# A minibinder for phosphoribosyl-AMP cyclohydrolase

The target is phosphoribosyl-AMP cyclohydrolase from Rhodospirillales.

Target sequence: MVKSASPAPEWTPPGAIVIEEALAALQFDGQGLIPAVAQDATDGRVLMLAWMNRDAVRATLESGRVTYWSRSRGALWRKGDTSGHTQTLVDFRIDCDGDSILLQVAQVGAACHTNRHTCFYRSLGPDEWVEIVGPDVKP

Starting binder sequence: HLPSEEEILYRLLVLVEHAFDALDKAHSPAEEERIMAELREKLNALAAENPEAFEKAVKRLLEEMEEKGYSKGPFFPRFKKMAEEVVRKHLQ

Predicted starting complex, target first:
């Protein structure tokens, strides 16, 4: 994959000790999972919500490529390996209790496989759901 | 105008990615079955466009999924069986 230029700072992996300390600060649920929100570092849009296990978090911090846990695949799922719509980590944040993660990312292409930049493209109107983000039409 | 093996492989990758993402978020066995049924319908439609290219693309897709460790997941055996059935249906 050709490295794309990014206006946001590139991810510098923390050292192994710091990574293990970060993992220790996280509160994984009874299934070993923690929710993670991906946010576009460029414009602040929330892109998607998915889950990570401990190995997924470690892989993400070490590589800078966002990796989720996928129940259906039974494996780590590195976002964009198939589609090219990668998520490169810009900043890694946790909430006050450490039970959720905010991933600020440089998103290549569409985060949603509907070819939309965000998975949050439907808004509830007074009478019906309204699509507020259309597919990303690329020439 | 017949789609190439590469075009079919890309469309397969997208279909599988969408289906497995949907399965990750499914709330019931009934929803899982609906997702798998929709996937089968889309596979049949794609296979009909170029059955020989579809067969080759499926073989490459399954190899890639194995390399990524997906063969140990709960839906891989069902997907593999489904994809191979679709291949056989359209190559006869």
């Amino acid at each position: 994959m050709v490295k794309s230029a990014s206006p946001a700072p590139e991810w510098t992996p923390p050292g192994a000790i710091v990574i293990e300390e970060a993992l220790a600060a996280l509160q994984f649920d009874g299934q070993g999972l923690i929710p993670a929100v991906a946010q576009d570092a460029t414009d602040g849009r929330v892109l998607m919500l998915a889950w990570m296990n401990r190995d997924a978090v470690r892989a993400t911090l070490e590589s800078g490529r966002v990796t989720y846990w996928s129940r259906s695949r039974g494996a780590l799922w590195r976002k964009g390996d198939t589609s090219g719509h990668t998520q490169t980590l810009v900043d890694f944040r946790i909430d006050c209790d450490g039970d959720s993660i905010l991933l600020q990312v440089a998103q290549v292409g569409a985060a949603c496989h509907t070819n939309r930049h965000t998975c949050f493209y439907r808004s509830l109107g007074p009478d019906e759901w309204v699509e507020i983000v259309g597919p990303d039409v690329k020439p | 105008h017949l789609p190439s093996e590469e075009e079919i492989l890309y469309r397969l990758l997208v279909l599988v990615e969408h289906a497995f993402d949907a399965l990750d978020k499914a709330h019931s066995p009934a929803e899982e079955e609906r997702i798998m049924a929709e996937l089968r319908e889309k596979l049949n439609a794609l296979a009909a466009e170029n059955p020989e290219a579809f067969e080759k693309a499926v073989k490459r897709l399954l190899e890639e999924m194995e390399e990524k460790g997906y063969s140990k997941g709960p839906f891989f055996p069902r997907f593999k069986k489904m994809a191979e059935e679709v291949v056989r249906k359209h190559l006869q």

All structures and binding changes described here are computer predictions, not laboratory measurements.

## The first helix and the target's Ser70–Arg73 segment

The starting binder serves as the template, and the first mutant carries L23Y and D24P. Binder Leu23 makes a backbone hydrogen bond to target Arg71, while binder Asp24 hydrogen-bonds to target Ser70, Arg71 and Ser72 and forms a salt bridge with Arg73. Predicted binding is much weaker, and no reliable pose emerges. Proline cannot replace the carboxylate and tends to distort helices, though Tyr23 may share the blame.

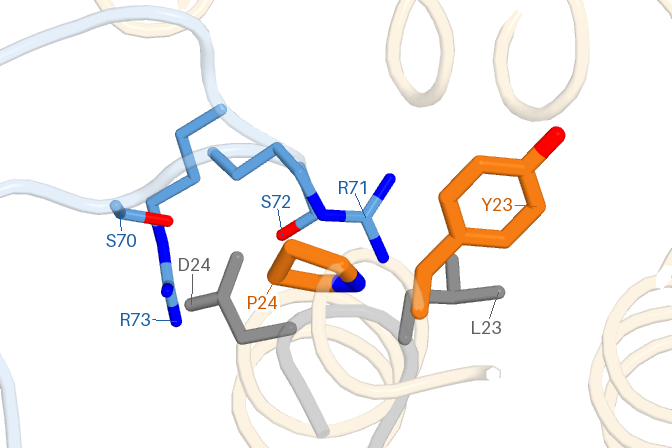
L23Y and D24P overlaid on the template's pose, with old side chains in gray, new ones in orange, and target Ser70, Arg71, Ser72 and Arg73 in blue. In every panel, a dashed line is a polar contact in that particular model; the discussion ignores those that don't recur across predictions.

Next, D24W is paired with F20L. Binder Phe20 lies against target Ser72 and Arg73, and its backbone hydrogen-bonds to Ser72. This mutant also has much weaker predicted binding, with an uncertain placement. A bulky indole probably suits the polar site of Asp24 poorly, and leucine lacks the flat face of Phe20.

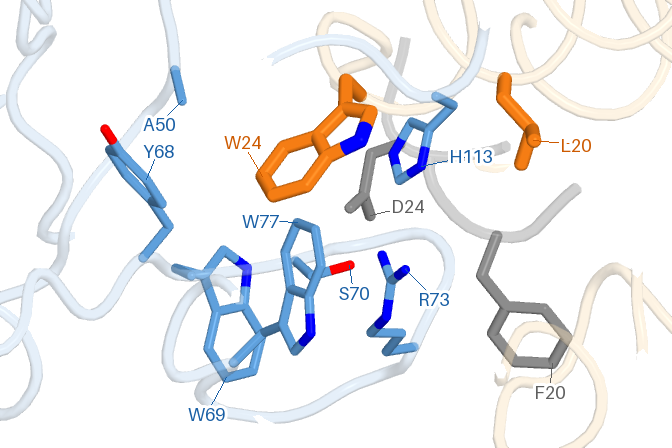
D24W and F20L with nearby target residues, including Ser70, Arg73, Trp77 and His113.

L23A shortens the binder residue bonded to target Arg71, and G69A alters a loop glycine that grazes target Arg73 and Ala75. The pair weakens predicted binding. Ala23 keeps the backbone bond and binder Glu17 gains hydrogen bonds to target Ser83, but binder Asp21 loses its salt bridge to Arg73. The leucine may help support the binder's own fold, although the contacts do not settle the cause.

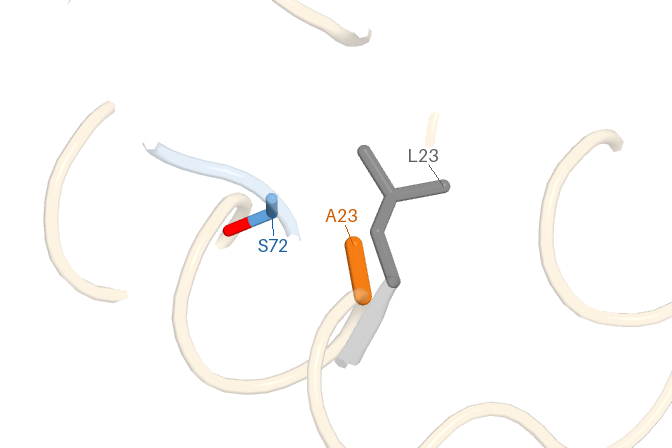
L23A beside target Ser72.

G69E changes the same glycine, together with H18L, which replaces a binder histidine resting on target His113. Predicted binding is essentially unchanged, so the template stays. Leu18 still meets His113, Glu69 remains peripheral, and binder Glu17 picks up hydrogen bonds to target Thr82 and Ser83. Both positions appear to have some latitude.

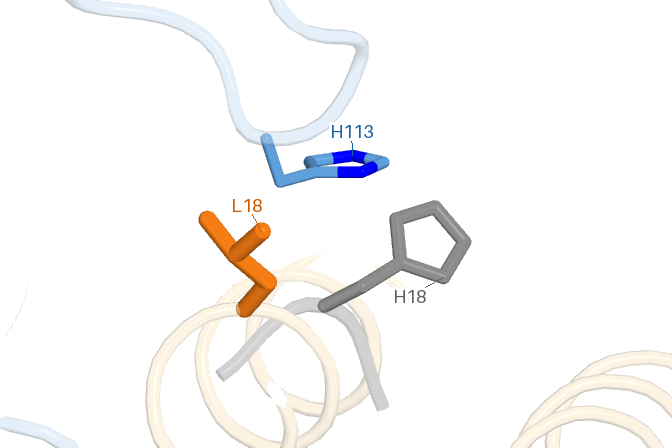
H18L beside target His113.

## Around the target's Arg73

F20Y adds a hydroxyl to the binder ring lying on target Ser72 and Arg73, while E64M replaces a glutamate that only brushes target Thr82. Predicted binding is stronger, and this mutant becomes the template. Tyr20 preserves the phenylalanine's contacts, and Met64 makes no lasting contact with the target. A different binder residue, Tyr70, gains a hydrogen bond to Arg73. The benefit may be indirect and cannot be assigned to either mutation alone.

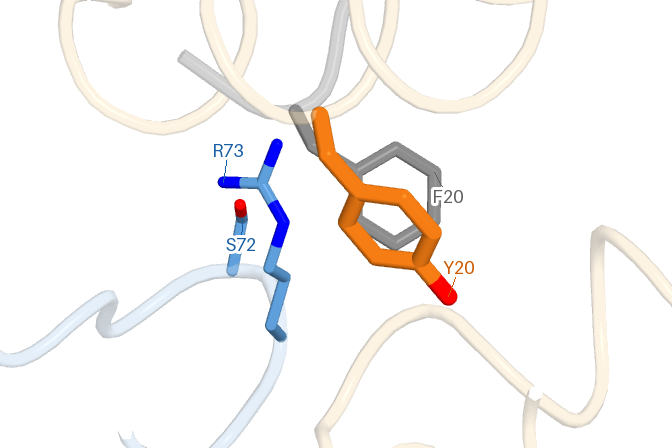
F20Y with target Ser72 and Arg73.

Binder Tyr70, which also packs against target Arg73 and Ala75, is now changed by Y70W. The accompanying K81E lies away from the interface. The result is weaker predicted binding. Trp70 still leans on Arg73 but loses the hydrogen bond and the Ala75 contact, suggesting that the larger ring fits less well. Glu81 makes no steady contact.

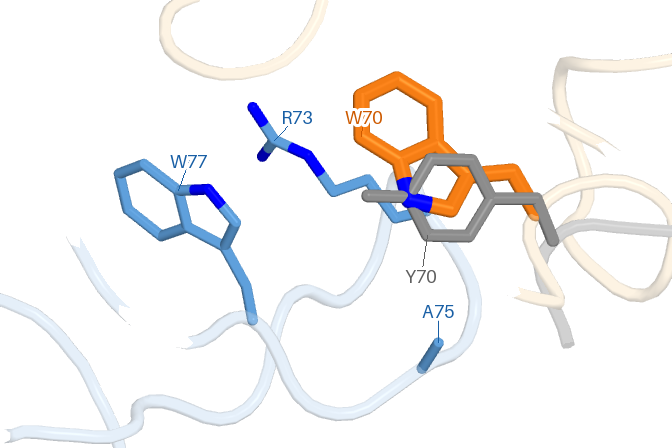
Y70W with target Arg73, Ala75 and Trp77.

L13V, E17Y and D24G all fall in the first helix. Binder Leu13 grazes target Thr82, Glu17 bonds to target Arg73 and Trp77 and rests on Thr82, and Asp24 holds the Ser70–Arg73 segment. Predicted binding becomes far weaker, leaving no dependable pose. Removing both carboxylates that pair with Arg73 is a plausible cause, and glycine may also loosen the helix.

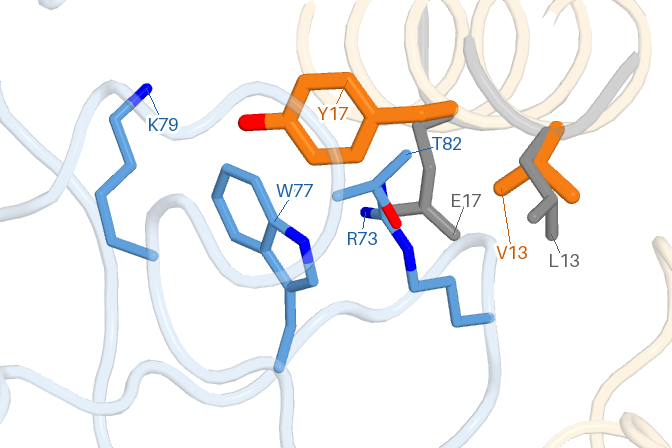
E17Y and L13V overlaid on the template's pose, with target Arg73, Trp77, Lys79 and Thr82.

Y70Q and F75N replace two rings in the binder's loop, Tyr70 on target Arg73 and Ala75, and Phe75 on target Ser72. Here too, predicted binding is much weaker. Gln70 retains only its packing on Arg73, Asn75 hydrogen-bonds to the Ser72 backbone, and binder Glu17 loses a backbone bond to Arg73. One new hydrogen bond apparently cannot make up for the missing aromatic surfaces.

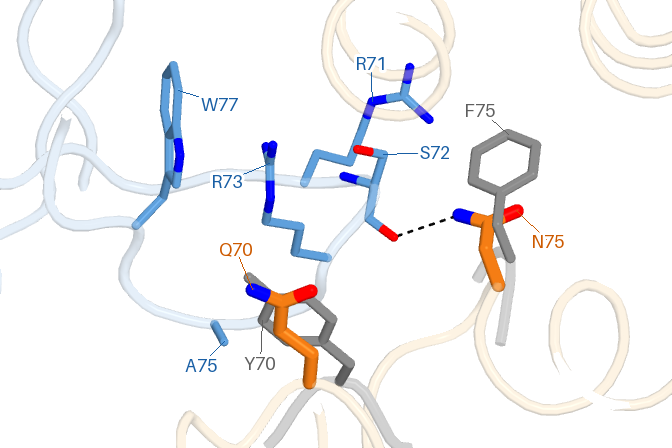
Y70Q and F75N with target Arg71, Ser72, Arg73, Ala75 and Trp77.

Another mutant combines L23Q, Y70T and P74T. In the template, binder Leu23 bonds to target Arg71, Tyr70 covers Arg73 and Ala75, and Pro74 sits against Ser72. The mutant has far weaker predicted binding and cannot be placed with confidence. All three replacements give up nonpolar surface, and losing proline may make the loop more flexible.

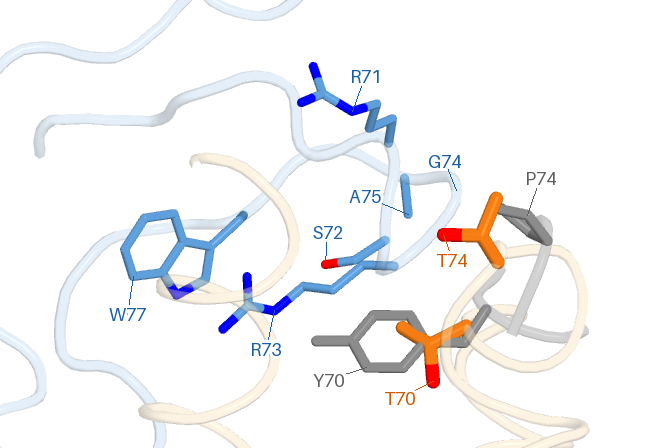
Y70T and P74T near target Arg71, Ser72, Arg73, Gly74, Ala75 and Trp77.

Y70W returns, now with H18F. Binder His18 has no steady contact in this template, whereas Tyr70 engages target Arg73 and Ala75. Predicted binding comes out weaker. Phe18 reaches target His113 and Asn115, but Trp70 again keeps only its Arg73 packing. Two similar results with different partners point toward Y70W as the liability.

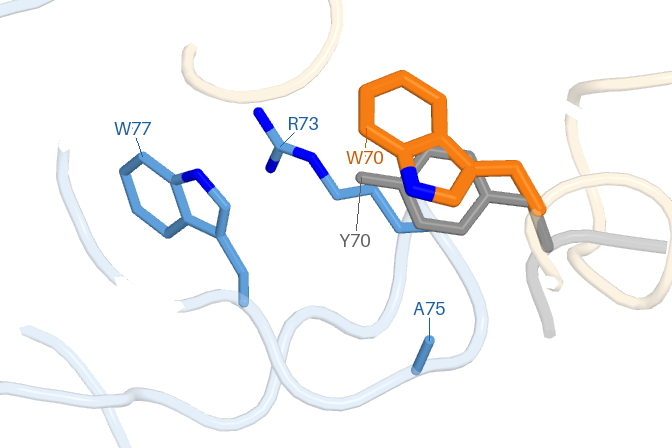
Y70W in this combination, with target Arg73, Ala75 and Trp77.

D24H and A26D remove one aspartate and introduce another just beyond the helix. Binder Asp24 is bonded throughout target Ser70–Arg73, while Ala26 only skims Arg71. Much weaker binding is predicted, without a trustworthy pose. A nearby negative charge seems to be no substitute for a carboxylate positioned to accept several hydrogen bonds.

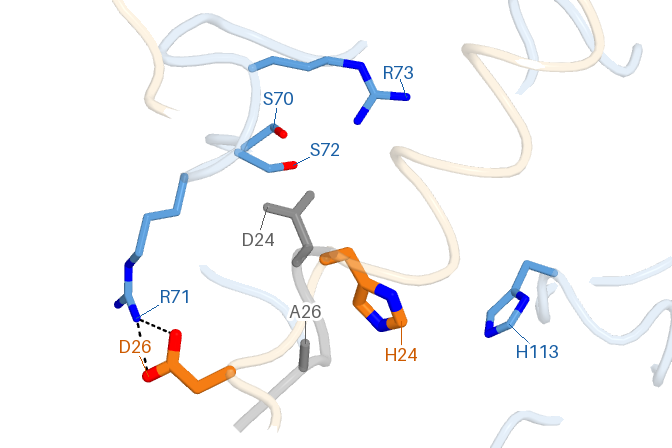
D24H and A26D with target Ser70, Arg71, Ser72, Arg73 and His113.

## The target's His113 patch and Lys79–His85 loop

Y10H, L13G and H18F are introduced together. Binder Tyr10 and Leu13 make only glancing contact with target Thr82, and His18 has no regular partner. Predicted binding strengthens, making this the new template. Phe18 nestles among target His85, His113 and Asn115, His10 meets target Pro139, and Gly13 grazes Thr82 and Ser83. Binder Val14 and Glu17 gain contacts with Ser83, although Tyr70 loses its hydrogen bond to Arg73. The ring probably fills a patch that histidine left open, and glycine may let the helix approach more closely, but their contributions are not separated.

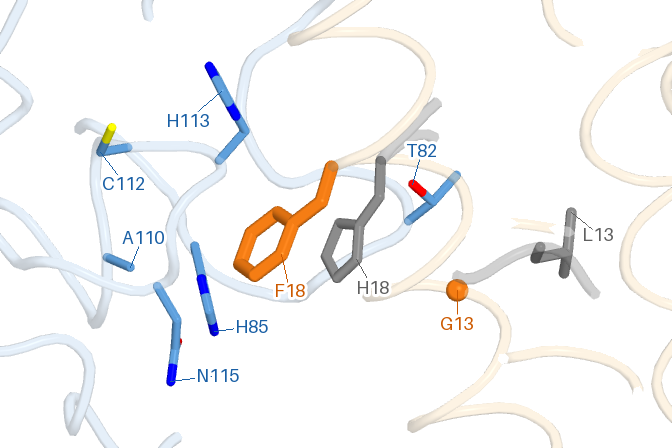
H18F and L13G with target Thr82, His85, Ala110, Cys112, His113 and Asn115.

F18E and Y20T replace the binder's Phe18, in that histidine-rich patch, and Tyr20, on target Ser72 and Arg73. Predicted binding is far weaker. Glu18 retains just a slight touch with His113, whereas Thr20 keeps the old contacts and adds a hydrogen bond to Arg73. Binder Glu17 loses its packing on target Ser83, and Asp24 loses a backbone bond to Arg71. The vacated patch is the likeliest explanation, though threonine also offers less surface than tyrosine.

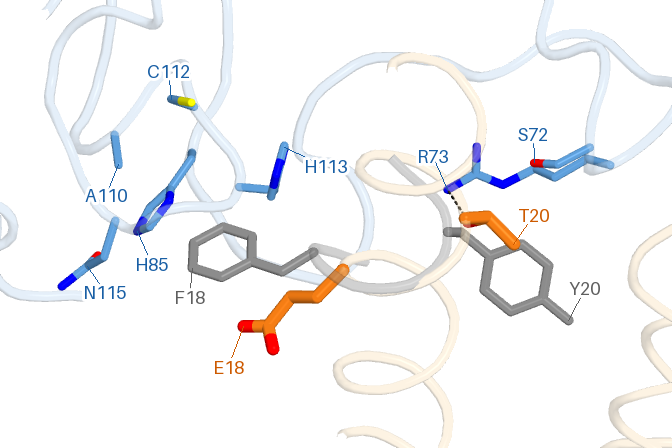
F18E and Y20T with target Ser72, Arg73, His85, His113 and Asn115.

K68F changes a binder lysine that forms a salt bridge with target Asp81 but also lies near the like-charged Arg78. Its partner, P77K, replaces a proline with no steady target contact. The mutant shows stronger predicted binding and takes over as the template. Phe68 packs against Asp81 and Thr82, while Lys77 stays clear of the interface. Binder Gly13 gains a backbone bond to Thr82, Val14 reaches target His85, and Glu17 gives up bonds involving the backbone at Arg73 and Ser83 while settling against Lys79. Better packing and less repulsion may outweigh the lost salt bridge, though P77K could act through the binder's fold.

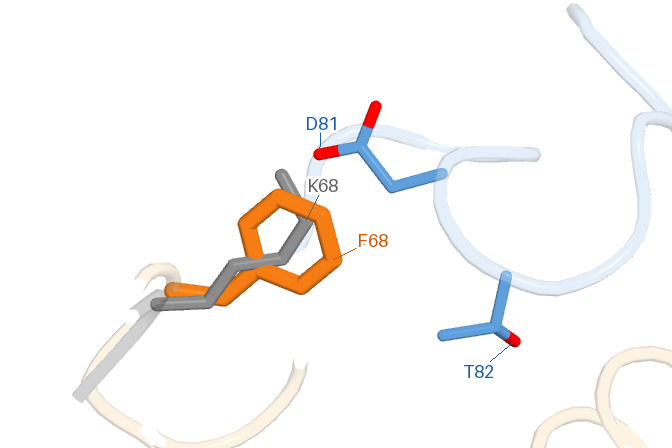
K68F with target Asp81 and Thr82.

## The acidic face of the first helix

E17V and D21Y remove two of the binder's negative charges. Glu17 now forms a salt bridge with target Lys79, hydrogen-bonds to Gly80 and Ser83, and touches Trp77. Asp21 rests on target Trp77 and His113. Predicted binding is much weaker, and the binder adopts a different pose, in which Val17 has no stable partner and Tyr21 lies against target Glu20. Valine cannot reproduce the glutamate's polar network, and tyrosine may be too large for the space Asp21 occupies.

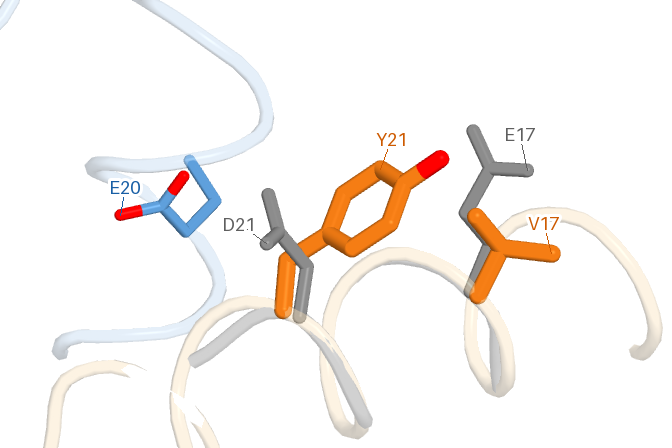
E17V and D21Y with target Glu20, the template binder overlaid on the mutant's pose.

E17Y is combined with G73Q and P74W in the binder's loop. Glu17 holds the network around target Lys79, Gly73 skims target Ser72, Arg73 and Gly74, and Pro74 presses on Ser72. The combination gives far weaker predicted binding and no credible pose. Tyrosine forfeits the salt bridge, and two larger side chains may crowd or reshape the loop.

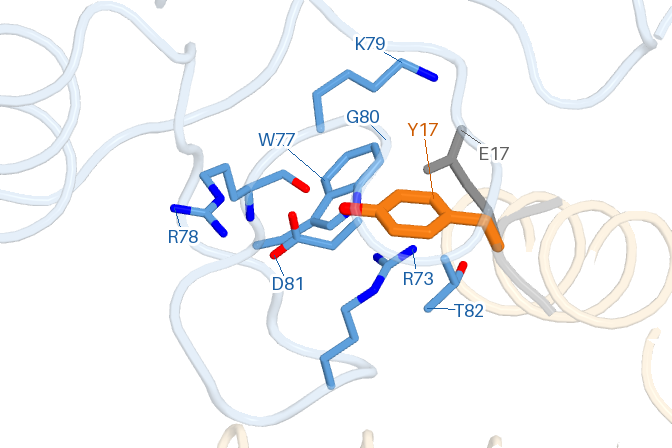
E17Y overlaid on the template's pose, with target residues including Trp77, Lys79, Gly80 and Thr82.

## The whole interface

The best design carries Y10H, L13G, H18F, F20Y, E64M, K68F and P77K. Its interface is modelled with confidence, and its predicted binding is much stronger than that of the starting binder.

Final binder sequence: HLPSEEEILHRLGVLVEFAYDALDKAHSPAEEERIMAELREKLNALAAENPEAFEKAVKRLLEMMEEFGYSKGPFFKRFKKMAEEVVRKHLQ

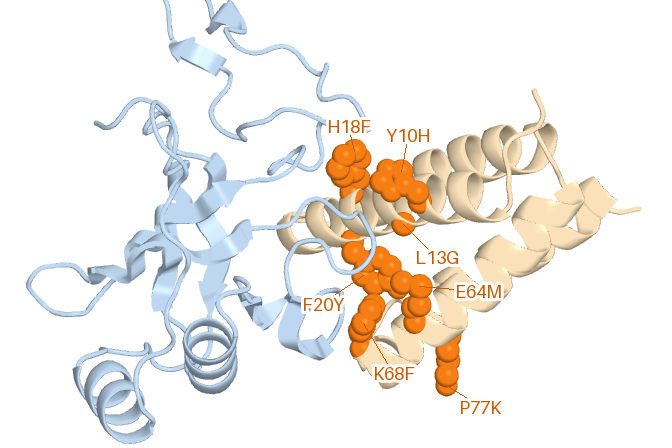
The final complex, with the target in pale blue, the binder in pale orange, and side chains that differ from the start as orange spheres.

The predictions favor two carboxylates on the binder's first helix, Asp24 for target Ser70–Arg73 and Glu17 for target Lys79, Gly80 and Ser83. Every mutant lacking either has much weaker predicted binding, although each also carries other mutations. Binder Glu32 adds a salt bridge to target Arg71 but is never varied.

Around these anchors, the predictions favor aromatic rings: binder Phe18 against target His85, Ala110, His113 and Asn115, Tyr20 against Ser72 and Arg73, Phe68 against Asp81 and Thr82, and Tyr70 against Arg73 and Ala75. They also favor keeping binder Pro74 and Phe75 on target Ser72, retaining Leu23, and leaving position 13 small beside target Thr82. They argue against replacing the anchoring acids, enlarging Tyr70 to tryptophan, or trading the rings for smaller polar side chains, even when the trade adds a hydrogen bond.